An antibody Fv against a DUF4258 domain-containing protein

The starting design is an antibody Fv set against a largely helical site on a DUF4258 domain-containing protein from unclassified Euryarchaeota.

Target sequence: MIIYKDLKKLKEDVTKLIQDSQYIIQWHHIKPLHPEIEKIDVISTLLYGKYAVDKHVEWRYLSWSKLTLRKKLVRVVFEVRKNNGKKIIVVTAFEEE

Starting design: VH: EVQLLESGGGLVQPGGSLRLSCAASGLTFSNSDMTWVRQAPGKGLEWVSGIEGDGGNTYYADSVKGRFTISRDNSKNTLYLQMNSLRAEDTAVYYCAKGIINPNTMAYWGQGTLVTVSS VL: DIQMTQSPSSLSASVGDRVTITCRSSQGILFLLAWYQQKPEKAPQSLIYAINKLHSGVPSRFSGSGSGTDFTLTISNLQPEDFATYYCQQGLSTPGTFGGGTKVEIK

Binder residues are labelled heavy or light, and unlabelled residues are the target's. Numbering runs sequentially along each chain. Light CDR1 lies against target I40, I43, S44, Y48 and L67 to L69, while heavy K98, heavy Y108, light Y49 and light S56 surround Q19. All structures and outcomes here are computed, and none has been confirmed by experiment. Each variant is made from and compared with the incumbent, the best design so far.

Q: What do light L30->Y and light L92->F do?

A: Predicted binding is improved, and this variant becomes the incumbent. Light L30 lies against L67, T68 and L69, whereas tyrosine spans I40 and L69, plausibly because its ring covers both aliphatic side chains. Light F92 makes no steady contact where leucine grazed I40 and L69, though neither substitution is tested alone.

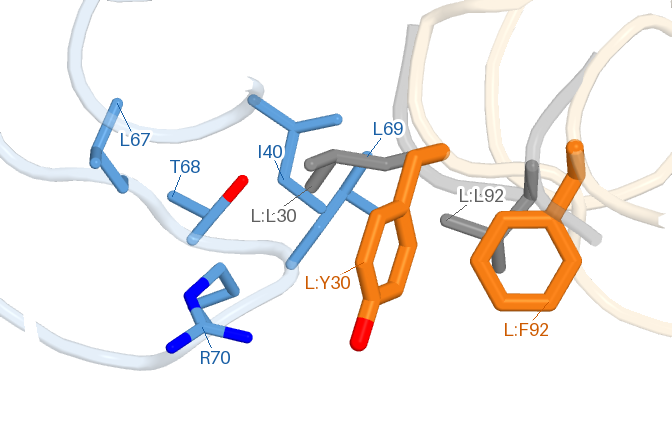
Light L30->Y and L92->F, with old side chains gray, new ones orange, and target I40 and L67 to R70 blue. The close-ups each come from a single predicted structure, whose polar contacts are dashed; the discussion ignores those that don't recur across predictions.

Q: What about heavy G55->S with light Y30->L?

A: The pair is computed to be unfavorable. Heavy position 55 has no steady contact either way. Leucine at light 30 keeps L69 but gives up I40, and heavy T28 loses its hydrogen bond to Q22.

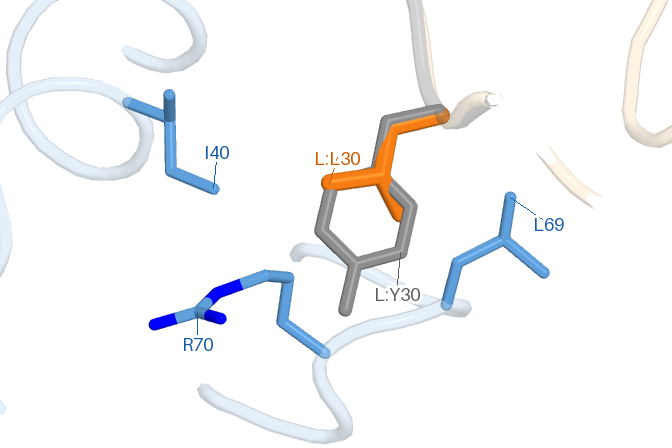
Light Y30->L beside target I40, L69 and R70.

Q: How does light Y30->L fare with light I51->A?

A: It is expected to reduce affinity greatly. Light L30 only brushes I40, T68 and L69, and light F31 loses I43. Light position 51 stays marginal to Y48, so any effect of alanine may come through loop support.

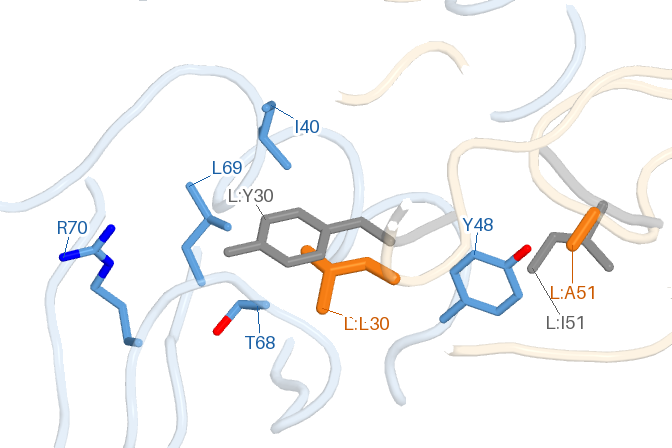
Light Y30->L and I51->A with target I40, Y48 and L69.

Q: What follows from light I51->D and light S56->L?

A: Predicted binding is sharply reduced, and the binder cannot be placed reliably. Light S56 touches K16 and hydrogen-bonds to Q19 through both backbone and side chain. Leucine lacks that hydroxyl, while aspartate puts charge in a hydrophobic position; either could be responsible.

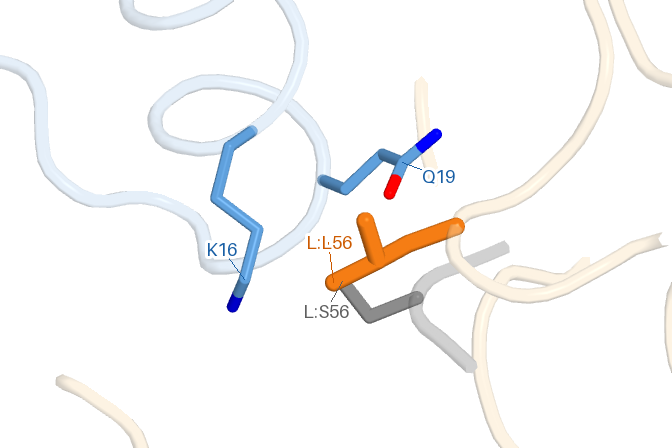
Light S56->L near target K16 and Q19.

Q: And heavy D54->E with light K53->I?

A: These are predicted to be harmless but bring no gain, so the incumbent stays. Neither acid holds a target contact. Light I53 retains L47 while losing lysine's contacts with T15 and Y48 and its bond to the L47 backbone, suggesting those are dispensable.

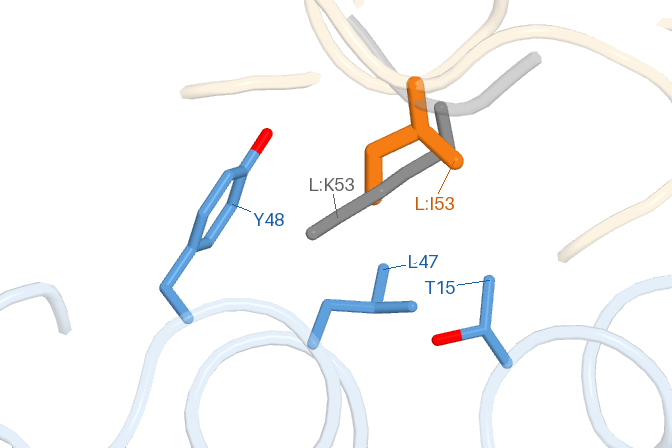
Light K53->I beside target T15, L47 and Y48.

Q: What happens with heavy N31->S and light Y49->K?

A: They are computed to be very unfavorable, leaving the complex uncertain. Heavy N31 only skirts S21 and K87, but framework residue light Y49 bonds to the T15 backbone and rests against Q19 and L47. A flexible, charged lysine probably replaces that ring poorly.

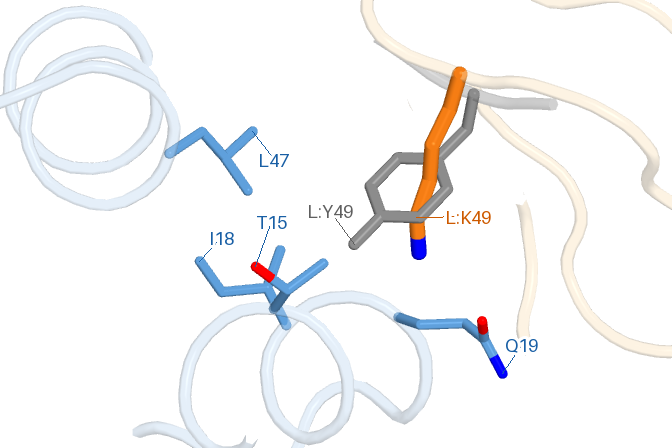
Light Y49->K, laid onto the earlier pose, with target T15, I18, Q19 and L47.

Q: What comes of heavy T28->D and heavy I100->V?

A: They are expected to enhance affinity, and both are carried forward. Heavy D28 keeps the Q22 hydrogen bond and adds a salt bridge to the positively charged K87. Heavy V100 settles against Q19, which isoleucine only grazed. Heavy N31 also gains a bond to the S21 backbone, and light Y49 gains packing with T15 and I18. Charge pairing, closer fit or both may contribute.

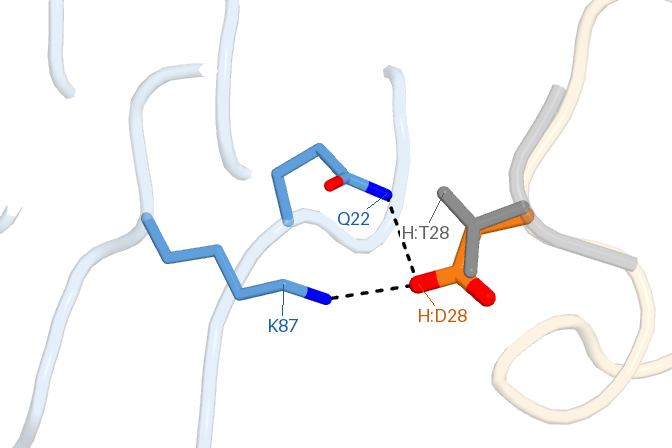
Heavy T28->D with target Q22 and K87.

Q: How do light A50->T and light L54->V fare?

A: The pair is predicted to be very harmful. Threonine keeps alanine's backbone bond to Y48 and adds another, while light V54 loses a faint Q19 contact. Meanwhile light Y49 loses I18 and L47, and heavy V100 loses Q19. The branched threonine may displace neighboring packing.

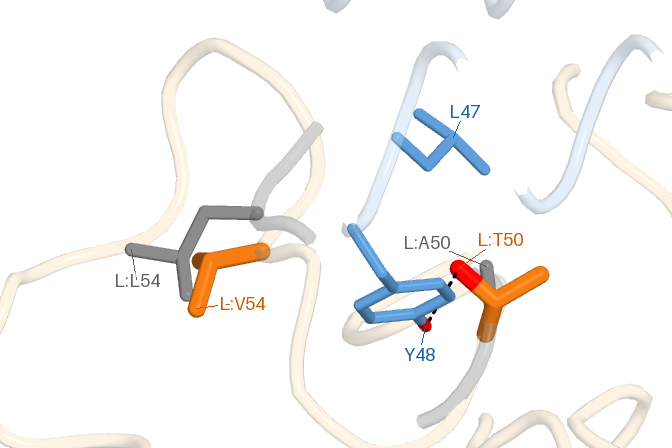
Light A50->T and L54->V near target L47 and Y48.

Q: What about light A50->N with light S56->T?

A: Predicted binding is greatly reduced, with no dependable placement. The original residues hydrogen-bond to Y48 and Q19, respectively. Both replacements can form such bonds but are bulkier, so crowding is a possible cause.

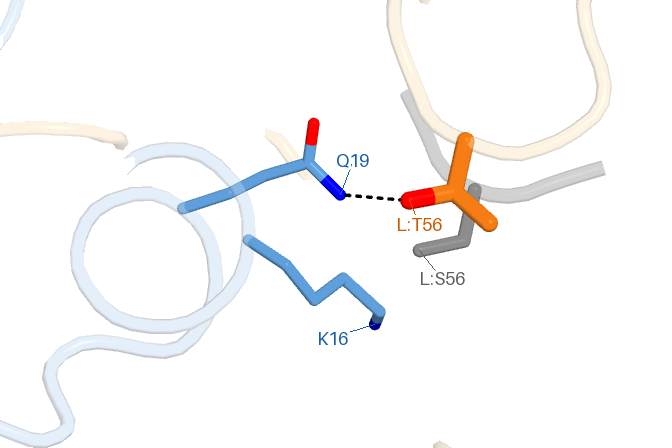
Light S56->T beside target K16 and Q19.

Q: What do heavy A107->S and light Y49->G do?

A: They are expected to reduce affinity severely. Glycine gives up the ring's contacts with T15, I18, Q19 and L47 and merely grazes Y48. Heavy S107 loses a marginal Q19 contact, and heavy Y108 its Q19 bond. The missing ring is the likelier cause.

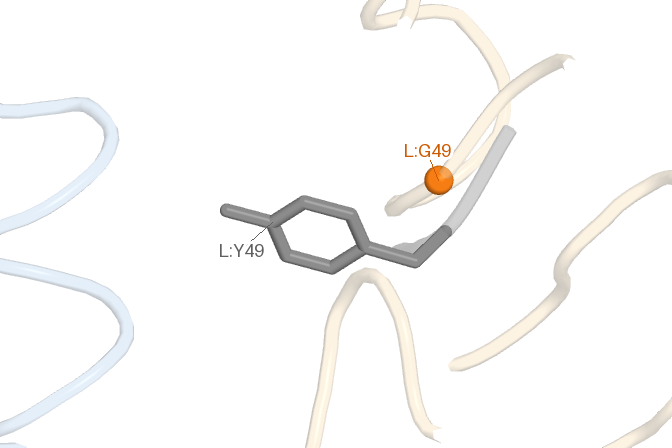
Light Y49->G, with the old binder laid onto the new pose and no target residue close enough to draw.

Q: And light F31->Y with light K53->T?

A: This variant is computed to be strongly unfavorable. Light Y31 gains a bond to the I40 backbone but loses phenylalanine's contacts with I43 and L47. Light T53 scarcely reaches T15 and L47. Since isoleucine was tolerated at light 53, the cost may come from introducing hydroxyls against this hydrophobic patch.

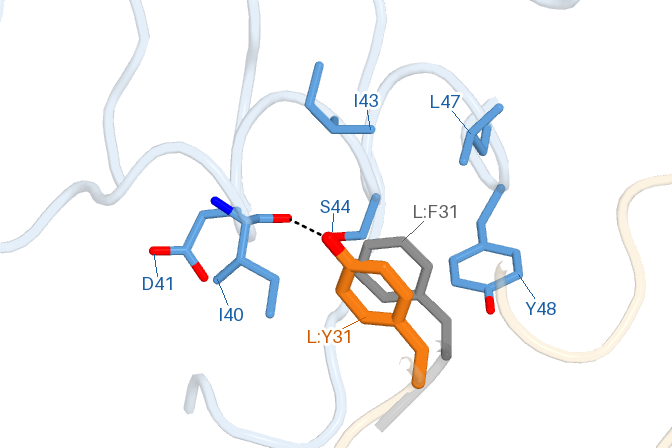
Light F31->Y among target I40, I43, S44, L47 and Y48.

Q: What follows from heavy N31->Y and heavy Y108->M?

A: Predicted binding is much reduced, and no reliable arrangement emerges. In the incumbent, heavy N31 bonds to the S21 backbone and heavy Y108 to Q19 and D20. Methionine cannot reproduce the hydroxyl's bonds, and tyrosine may be too large at heavy 31.

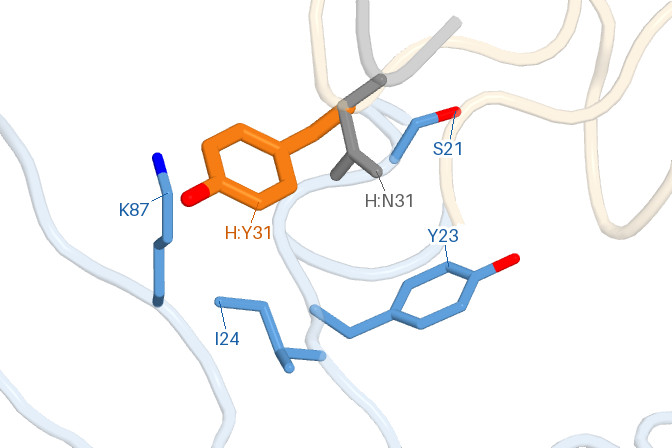
Heavy N31->Y near target S21, Y23, I24 and K87.

Q: How do heavy I101->Y and light I51->L fare?

A: They are predicted to be very harmful. Heavy Y101 keeps isoleucine's backbone bond to K39 and its I43 contact, and also reaches I40. However, light Y30 and light F31 both lose I40, suggesting that the new ring competes with them. Light position 51 remains peripheral to Y48.

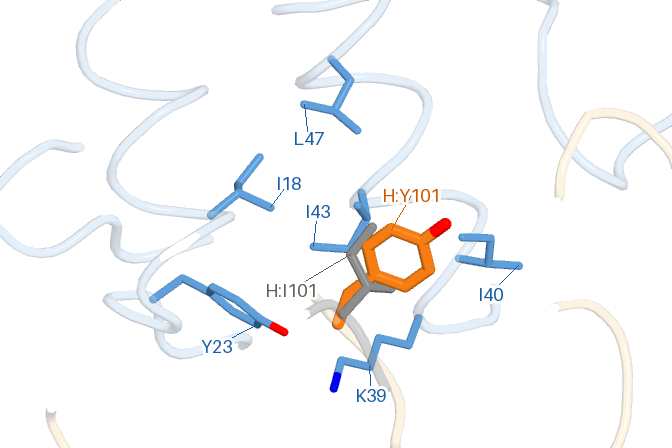
Heavy I101->Y among target K39, I40, I43 and L47.

Q: What happens with heavy I101->W and light N52->W?

A: Affinity is expected to be greatly reduced. Heavy W101 adds I40 and L47, and light W52 lies against Y48, which asparagine only brushed. Yet light Y30 loses I40 and light F31 loses I43, so added bulk again seems to disturb existing packing.

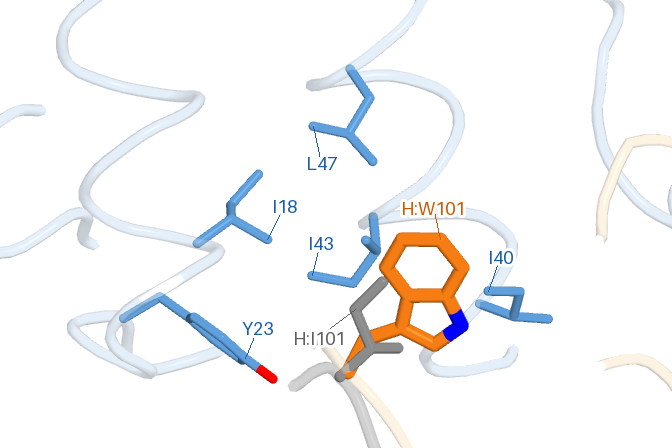
Heavy I101->W among target I18, Y23, I40, I43 and L47.

Q: What about light Y30->L with light N52->S?

A: The pair is computed to be unfavorable. Light position 52 hardly reaches Y48 either way, while light L30 keeps L69 and loses I40. Every variant restoring this leucine falls behind, which supports a role for tyrosine's reach.

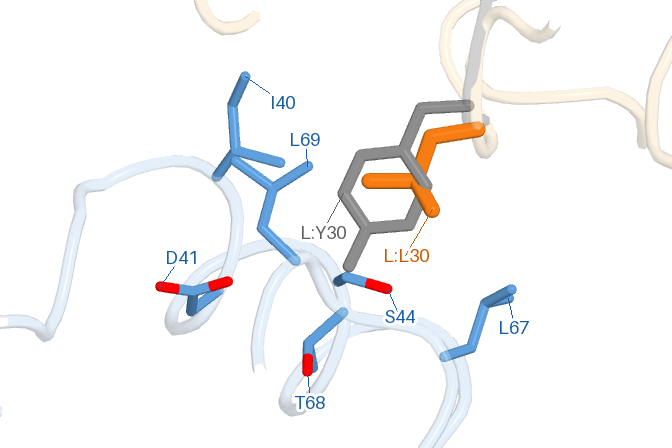
Light Y30->L beside target I40, L67, T68 and L69.

Q: What do heavy I101->T and heavy Y108->E do?

A: Predicted binding is sharply reduced, and the binder's position is unresolved. Threonine offers I43 less hydrophobic surface than isoleucine. Glutamate replaces the tyrosine bonded to Q19 and D20 with a charge that D20 may repel.

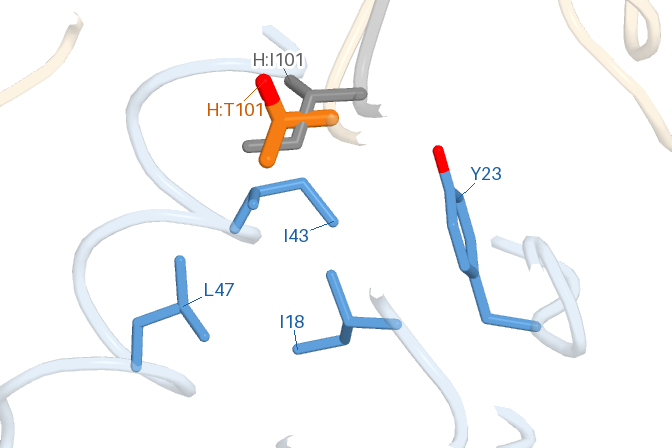
Heavy I101->T near target I18, Y23, I43 and L47.

The best design carries heavy T28->D, heavy I100->V, light L30->Y and light L92->F. Its predicted binding is greatly improved over the start, with a confidently modelled interface in which light F92 meets L69.

Final design: VH: EVQLLESGGGLVQPGGSLRLSCAASGLDFSNSDMTWVRQAPGKGLEWVSGIEGDGGNTYYADSVKGRFTISRDNSKNTLYLQMNSLRAEDTAVYYCAKGVINPNTMAYWGQGTLVTVSS VL: DIQMTQSPSSLSASVGDRVTITCRSSQGIYFLLAWYQQKPEKAPQSLIYAINKLHSGVPSRFSGSGSGTDFTLTISNLQPEDFATYYCQQGFSTPGTFGGGTKVEIK

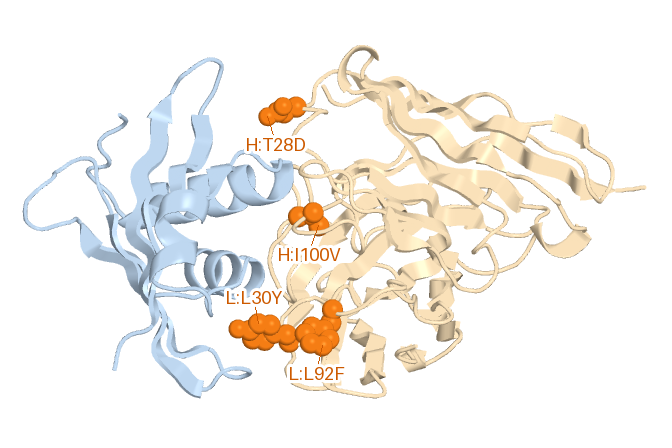
The final complex, with the target pale blue, the binder pale orange and side chains differing from the start as orange spheres.

Over the target's hydrophobic patch, the predictions favor tyrosine at light 30 to span I40 and L69, phenylalanine at light 31, and a medium-sized aliphatic residue at heavy 101 against I43. Around Q19 and D20, they favor tyrosines at light 49 and heavy 108, serine at light 56 and valine at heavy 100, alongside the unvaried heavy K98. An acid at heavy 28 appears to suit K87, and alanine at light 50 to suit Y48.

Because the substitutions come in pairs, these preferences are inferences. The predictions argue against removing the central tyrosines, enlarging light 50, light 56 or heavy 101, altering light I51, or adding polarity against I43 and L47. A new contact seems to be of little use when it displaces established packing.